The binder, a nanobody, covers a patch of strands and neighbouring loops on a carboxypeptidase regulatory-like domain-containing protein from Planctomycetaceae. All structures and binding effects here are computed, not measured.

Target: MYLMSRQFCFMAIMLGASLCLPACSQQTGPERFRVSGTVTYEGEPVPAGSISFEPDSSKGNSGPGTLVEIHDGKFDTGTRKGVIEGAMIARIIGYDGVKLPESDLGKTIFPQKSVSLELPAEDSTQDIELTADK

Starting nanobody: QVQLVESGGGLVQPGGSLRLSCAASGFISNFKILGWYRQAPGKQRELVARFTSGGRIEYADSVKGRFTISGDNAKNTVYLQMNSLKPEDTAVYYCNAVLYVEGSPNVYDVYWGQGTQVTVSS

Structure prediction before any mutation:
């Protein structure tokens, strides 16, 4: 039974094949990027709310959406999970932050707003200024 | 990851009823938001009905008393019972799930279904 010689040759080939790990290093960077910034309405910070970043399919983008909470006019997706790059429609809901029996965030302070954005393939800051005319 | 598939749309006369179903492929039990939105031609997508975490249910004022959201955890399905339908209810109805992301407390994954058309006309 001569399994020993085949196993030794196979192990040597495996050591040489281990140098093919550079193919794994061809991985692209993160598919999602940190997005942070501010949200104002008529010049005032939005007390509470959310931004839903949705890929704009009318401009050829696709993929999952990402919702981030607004706290005291600020938002931050963090570095662990982020937003895909490309053309986005950001849908923004804002609340006055005054707790009610049916809503912990209070009443809406504007009709839902939509903003077109282009997100880069990197961490970015997006400062969103909303007005009644938008 | 998660797919949402709506069914039960169609053409119905004013005053009629429809029941929409949204079947999810994937785990949605730990949701932030799970519900229904609709979009009429030339309008923005608007809330119809949703569950939020903590067991709260919200309805748009325009559908209160006529529409009922319910769920079946065993079937991983959410429903919208629509009664006393009006021409104004004509829209594409979308199922929506907003799910917590592990390790990212202020960030959520958002999923939408393909939509199902509801048309209310004589």
């Amino acid at each position: 039974m001569y399994l020993m010689s085949r196993q030794f040759c196979f192990m040597a080939i495996m050591l040489g094949a281990s140098l093919c790990l550079p193919a794994c290093s061809q991985q692209t960077g993160p598919e999602r990027f940190r997005v942070s910034g501010t949200v104002t309405y008529e010049g005032e910070p939005v007390p509470a709310g959310s931004i839903s970043f949705e890929p704009d399919s009318s401009k050829g983008n696709s993929g999952p959406g990402t919702l981030v909470e607004i706290h005291d006019g600020k938002f931050d997706t963090g570095t662990r999970k982020g937003v895909i790059e490309g053309a986005m429609i950001a849908r923004i809901i804002g609340y006055d932050g005054v707790k009610l029996p049916e809503s912990d965030l209070g009443k809406t302070i504007f009709p839902q707003k939509s903003v077109s954005l282009e997100l880069p393939a990197e961490d970015s800051t997006q400062d969103i200024e909303l007005t009644a005319d938008k | 990851q998660v797919q949402l598939v709506e069914s039960g749309g169609g053409l119905v006369q004013p005053g009629g009823s429809l029941r929409l179903s949204c079947a999810a492929s994937g785990f949605i039990s730990n949701f932030k938001i799970l519900g229904w939105y609709r979009q009429a031609p030339g309008k923005q997508r608007e809330l119809v009905a949703r569950f939020t975490s903590g067991g709260r249910i919200e309805y748009a004022d325009s559908v209160k008393g006529r529409f009922t959201i319910s769920g079946d955890n065993a079937k991983n399905t959410v429903y919208l019972q629509m009664n006393s339908l009006k021409p104004e209810d004509t829209a594409v109805y979308y199922c929506n799930a907003v799910l917590y992301v592990e390790g990212s407390p202020n960030v959520y994954d958002v999923y939408w279904g393909q939509g199902t058309q509801v048309t209310v006309s004589s």

Numbering is sequential along each chain, not by an antibody scheme. The binder's CDR3 runs along the target strand from Gly65 to Glu69, and the starting sequence is the first working design.

## Trial 1

Q: If we introduce R50Y/V101E/Y108L, does predicted binding go down?

A: Yes, it drops sharply, and no reliable complex emerges. Binder Tyr108 had paired backbones with target Leu67, lain against Leu67 and Glu69, and hydrogen-bonded to Glu69. Binder Val101 had rested on target Lys81, while CDR2's Arg50 only grazed target Tyr95. Any of the swaps could be responsible.

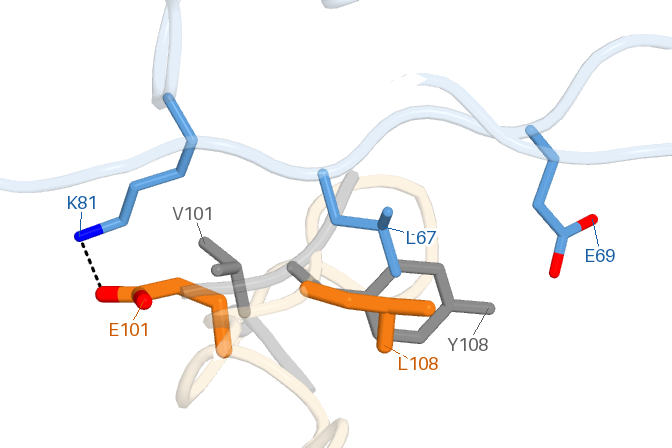
Y108L and V101E near target Leu67, Glu69 and Lys81, with old side chains gray, new ones orange and target residues blue. Throughout, dashed lines are the polar contacts of just the one model drawn; the text counts only contacts that most of the models share.

## Trial 2

Q: Is R56H/S104Y/N106Y predicted to bind less well than the working design?

A: Yes, less well. In CDR2, His56 settles against target Glu102, which arginine only brushed. In CDR3, Tyr104 leans on target Lys81, and Tyr106 keeps its backbone bond to target Glu69 while adding contact with Glu69 and His71. These gains leave the decline unexplained.

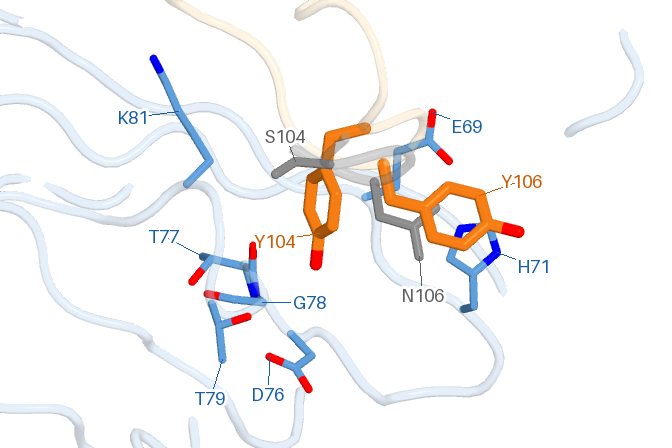
N106Y and S104Y with target Glu69, His71 and Lys81.

## Trial 3

Q: With R56N/V101A/V110Q, is modelled binding tightened or loosened?

A: Greatly loosened, by the look of it, with no dependable pose. Binder Val110 had bonded to target Gly65 through the backbone and nestled against Gly65, Thr66 and Leu67. Alanine also offers target Lys81 less surface than Val101 did, but the effects cannot be separated.

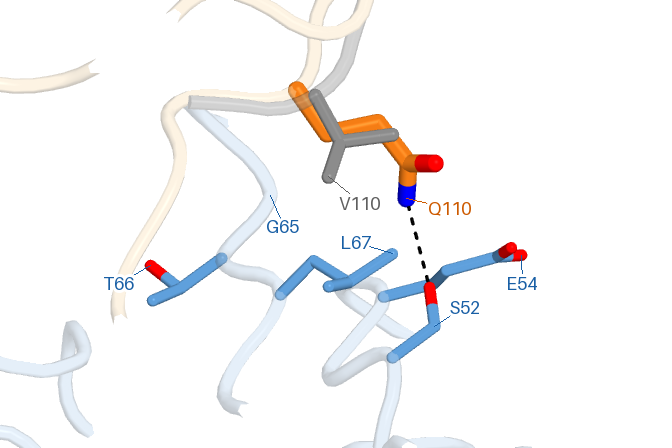
V110Q with target Ser52, Gly65, Thr66 and Leu67.

## Trial 4

Q: Does R56H/G103H/D109S leave predicted binding unchanged?

A: No, it falls steeply, and the binder cannot be placed reliably. Binder Asp109 had formed salt bridges with target Arg32 and Lys81, which neutral serine cannot replace. That is a plausible cause, since binder Arg56 and Gly103 only skimmed the target.

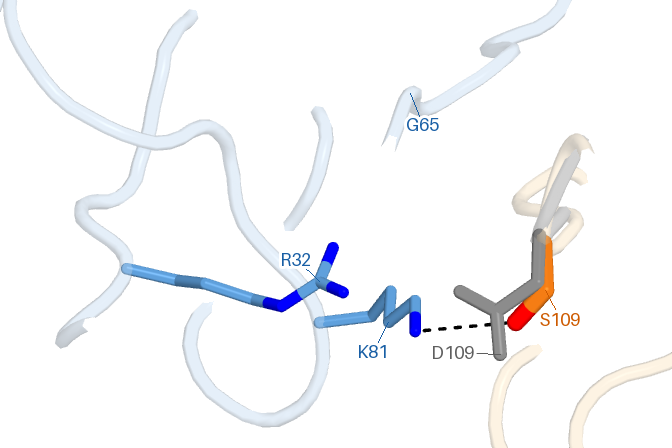
D109S with target Arg32 and Lys81.

## Trial 5

Q: Is predicted binding better after R56T/S104Y/V110Q, or not?

A: Not. It's worse. Binder Gln110 keeps the backbone bond to target Gly65 and hydrogen-bonds to Ser52, but gives up valine's packing. Binder Tyr104 lies against target Gly78 and Arg80, and Thr56 finds no lasting partner. No swap can be singled out.

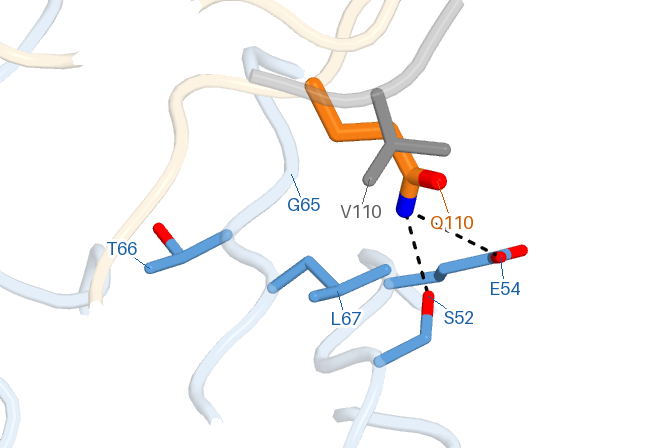
V110Q with target Ser52, Gly65 and Leu67.

## Trial 6

Q: If we introduce E58Y/V98T/S104A, does computed binding go down?

A: Yes, it drops. CDR2's new Tyr58 brushes target Tyr95, while binder positions 98 and 104 lose their light contacts with target Leu67 and with Arg80 and Lys81, respectively. The pose shifts, bonding binder Gln44 to target Ser114 and binder Trp112 to target Glu54, apparently without compensating.

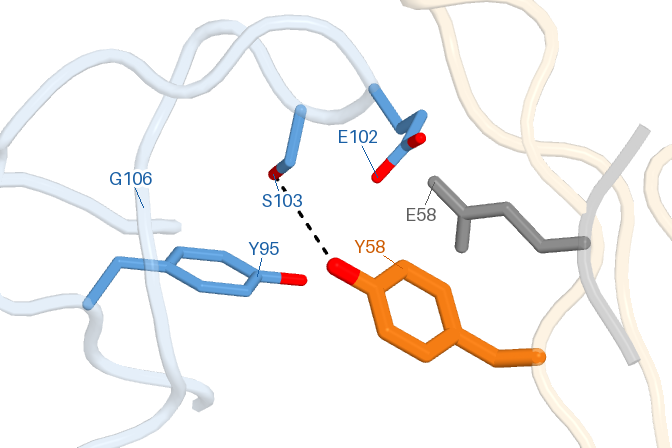
E58Y with target Tyr95, Ser103 and Gly106.

## Trial 7

Q: Is the V110Y variant expected to bind less well than the working design?

A: Yes, far less well, and no convincing complex forms. Binder Val110 sat close against target Gly65, Thr66 and Leu67. A bulky, rigid ring probably cannot fit there with the backbones paired.

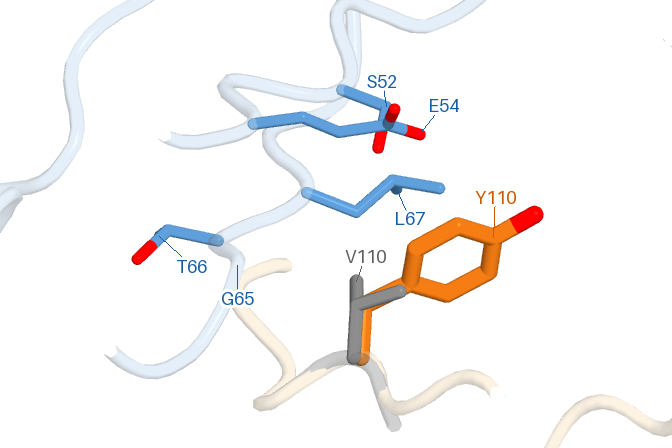
V110Y laid onto the working design's pose, beside target Gly65, Thr66 and Leu67.

## Trial 8

Q: With Y108L alone, is predicted binding tightened or loosened?

A: Much loosened, it seems, with no trustworthy pose. Leucine lacks both the flat ring that covered target Leu67 and Glu69 and the hydroxyl suited to bonding with Glu69. This swap alone could account for trial 1.

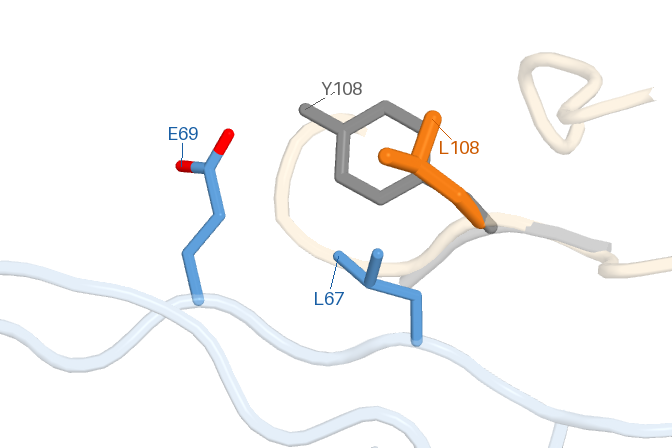
Y108L with target Leu67 and Glu69.

## Trial 9

Q: Does E58K/N106D/D109A leave modelled binding unchanged?

A: No, it plunges, and the pose becomes uncertain. Binder Ala109 cannot bridge to target Arg32 and Lys81, and Asp106 would put negative charge beside target Glu69, its backbone partner. Either could matter; binder Glu58 had no stable contact.

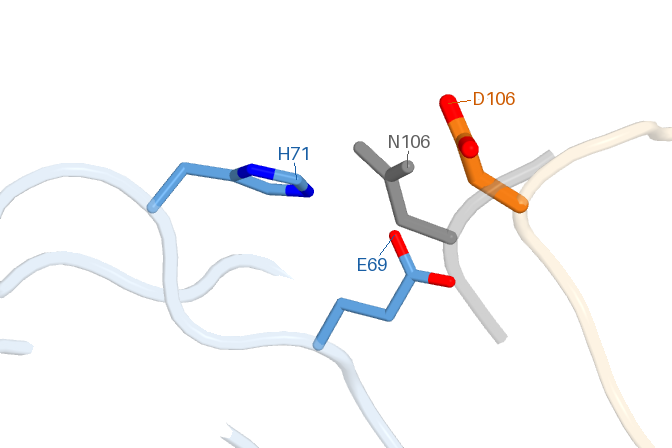
N106D laid onto the working design's pose, beside target Glu69 and His71.

## Trial 10

Q: Is predicted binding better after S104A, or not?

A: Better, yes. Binder Ser104 brushed target Arg80 and Lys81, and alanine brushes only Arg80, so the contacts do not explain the gain. Trial 6's decline now points to its other swaps, or to the combination. S104A joins the working design.

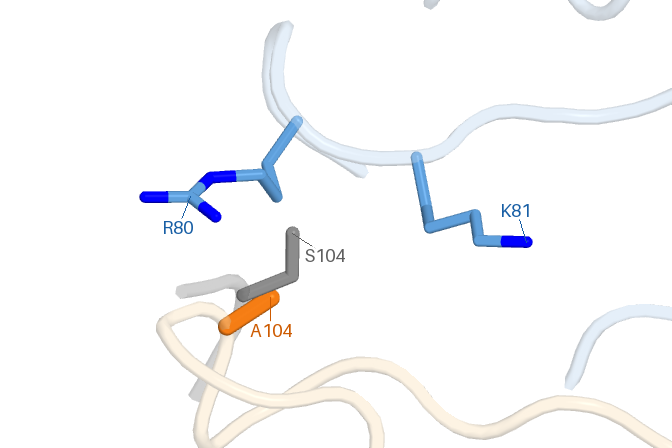
S104A with target Arg80 and Lys81.

## Trial 11

Q: If we introduce Y100P/V101I/V110E, does predicted binding go down?

A: No, it goes up. Binder Glu110 keeps the backbone bond to target Gly65 and contact with Leu67, and adds a hydrogen bond to Ser52. Binder Ile101 rests on target Lys81 as valine did. Pro100, like the tyrosine before it, has no steady partner, though it may stiffen CDR3.

Elsewhere, binder Arg45 bonds with target Gln112, and binder Arg56 gains a salt bridge to target Asp104 while nearing the like-charged Lys99. All three swaps carry forward, with none credited individually.

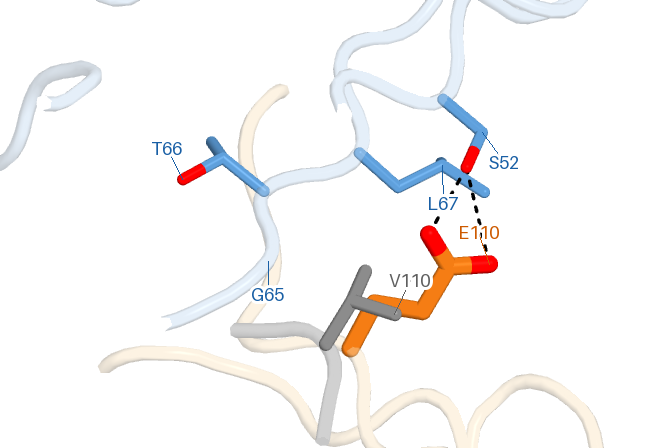
V110E with target Ser52, Gly65 and Leu67.

## Trial 12

Q: Is the V107L variant predicted to bind less well than the working design?

A: Yes, less well. Binder Val107 sat on target Thr77, and leucine also reaches Thr66, Val68, Lys81 and Gly82. More contact need not mean a better fit: the longer side chain may crowd this spot.

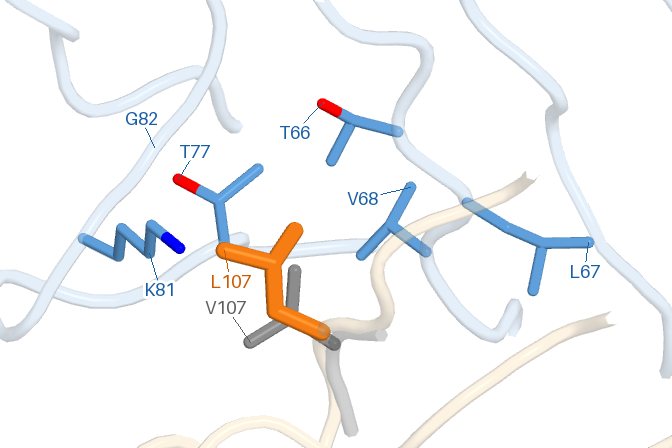
V107L with target Thr66, Val68, Thr77, Lys81 and Gly82.

## Trial 13

Q: With I33R/N106Y/V107T, is computed binding tightened or loosened?

A: Tightened, by the look of it. Binder Tyr106 keeps the backbone bond to target Glu69 and trades asparagine's hydrogen bond to His71 for packing against both residues. Binder Thr107 stays on target Thr77 and adds a bond to its backbone. CDR1's Arg33 grazes target Ser50 and Leu67, where isoleucine made no regular contact. The working design takes all three swaps, their separate contributions unknown.

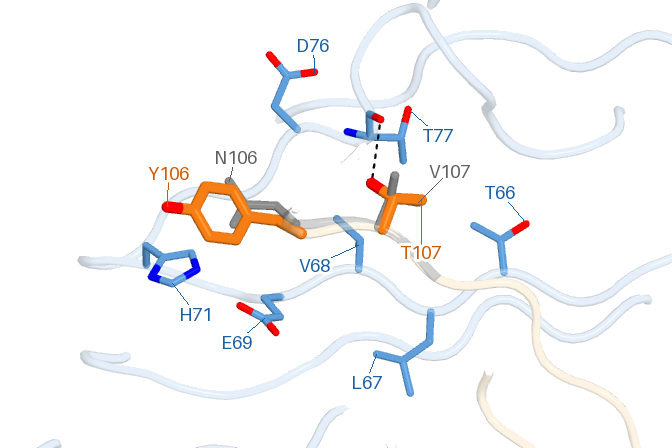
V107T and N106Y with target Glu69, His71 and Thr77.

## Trial 14

Q: Does R56Y/I101V/Y106A leave predicted binding unchanged?

A: No, it goes down a long way. Binder Tyr56 touches target Lys99 and Asp104 and hydrogen-bonds to Lys99, but the salt bridge is gone. Binder Ala106 keeps its backbone bond yet no longer covers target Glu69 and His71. Binder Val101 still meets target Lys81, so the lost charge and ring are the likelier causes.

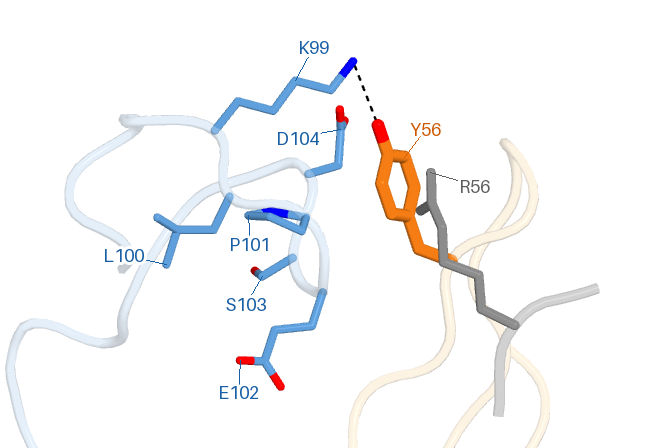
R56Y with target Lys99 and Asp104.

## Trial 15

Q: Is modelled binding better after Y108I, or not?

A: Not. It's far worse, with no credible pose. Like leucine, isoleucine apparently cannot stand in for tyrosine's ring and hydroxyl against target Leu67 and Glu69.

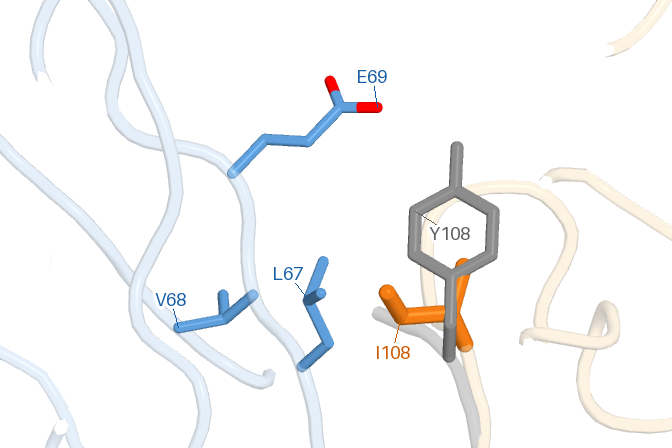
Y108I laid onto the working design's pose, beside target Leu67 and Glu69.

## Trial 16

Q: If we introduce T107V, does predicted binding go down?

A: No, it holds about steady. Binder Val107 gives up the bond to target Thr77's backbone but nestles against Val68 and Thr77. Compact shape seems to matter more than the hydroxyl, so trial 13 probably owed its gain to the other swaps. The working design keeps threonine.

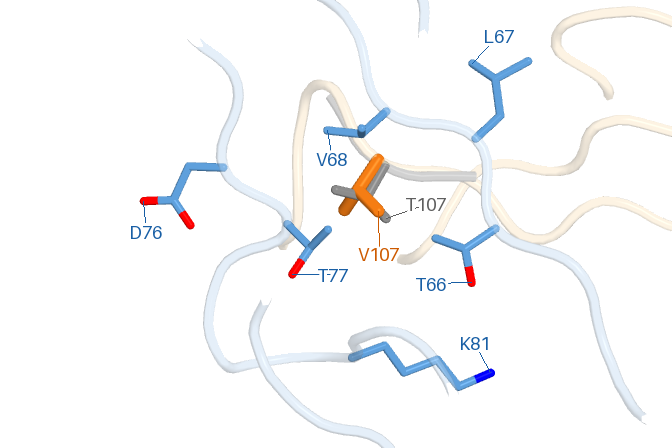
T107V with target Val68 and Thr77.

## Trial 17

Q: Is G103D/Y106V/Y108E expected to bind less well than the working design?

A: Yes, far less well, and the binder finds no dependable position. Both binder rings that lay against target Glu69 are gone, and Glu108 would bring a like charge beside it. Binder Gly103 had only skimmed target Arg80. Losing Tyr108 may be enough, given trials 8 and 15.

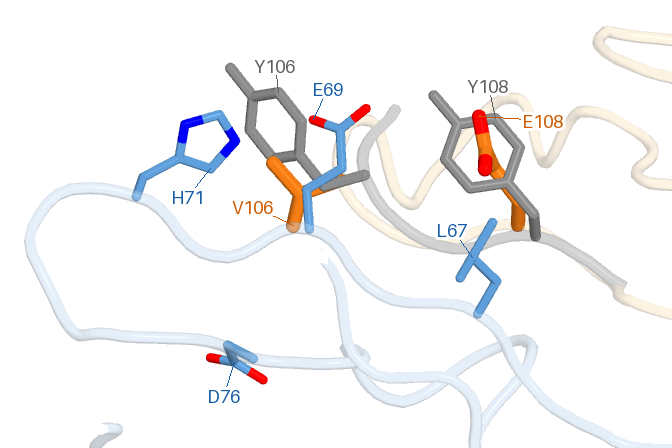
Y106V and Y108E with target Leu67, Glu69 and His71.

## What the target wants

The best design overall comes from trial 13 and carries I33R/Y100P/V101I/S104A/N106Y/V107T/V110E. It is predicted to bind far better than the start, with a confidently modelled interface.

Final nanobody: QVQLVESGGGLVQPGGSLRLSCAASGFISNFKRLGWYRQAPGKQRELVARFTSGGRIEYADSVKGRFTISGDNAKNTVYLQMNSLKPEDTAVYYCNAVLPIEGAPYTYDEYWGQGTQVTVSS

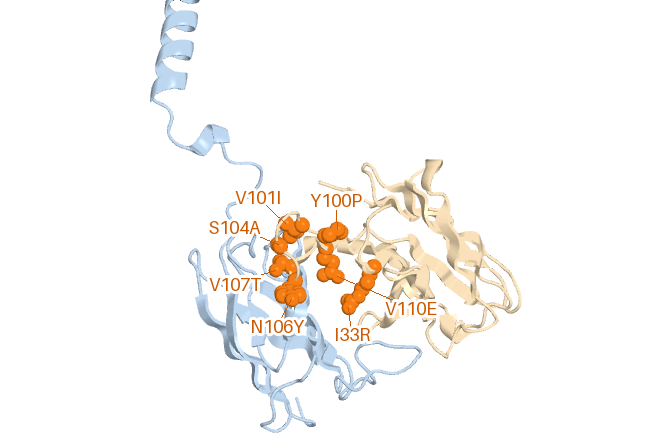
The whole final complex, with the target pale blue, the binder pale orange and side chains that differ from the start as orange spheres.

The predictions favor a CDR3 whose positions 106, 108 and 110 pair backbones with target Glu69, Leu67 and Gly65. The clearest preferences are tyrosine at binder 108, compact threonine or valine at 107 against target Thr77, and alanine over serine at 104 beside target Arg80.

With support only from combined swaps, they also favor binder Tyr106 over target His71, Glu110 reaching target Ser52, and isoleucine or valine at 101 on target Lys81. Charges pair up around the strand: binder Asp109 with target Arg32 and Lys81, and binder Arg56 with target Asp104. Binder Lys32 and Arg45 bridge to target Glu69 and Glu54, respectively, but go untested.

On this computed evidence, avoid replacing binder Tyr108, placing tyrosine at 110 or leucine at 107, and probably also removing the charge at 109 or adding acids beside target Glu69.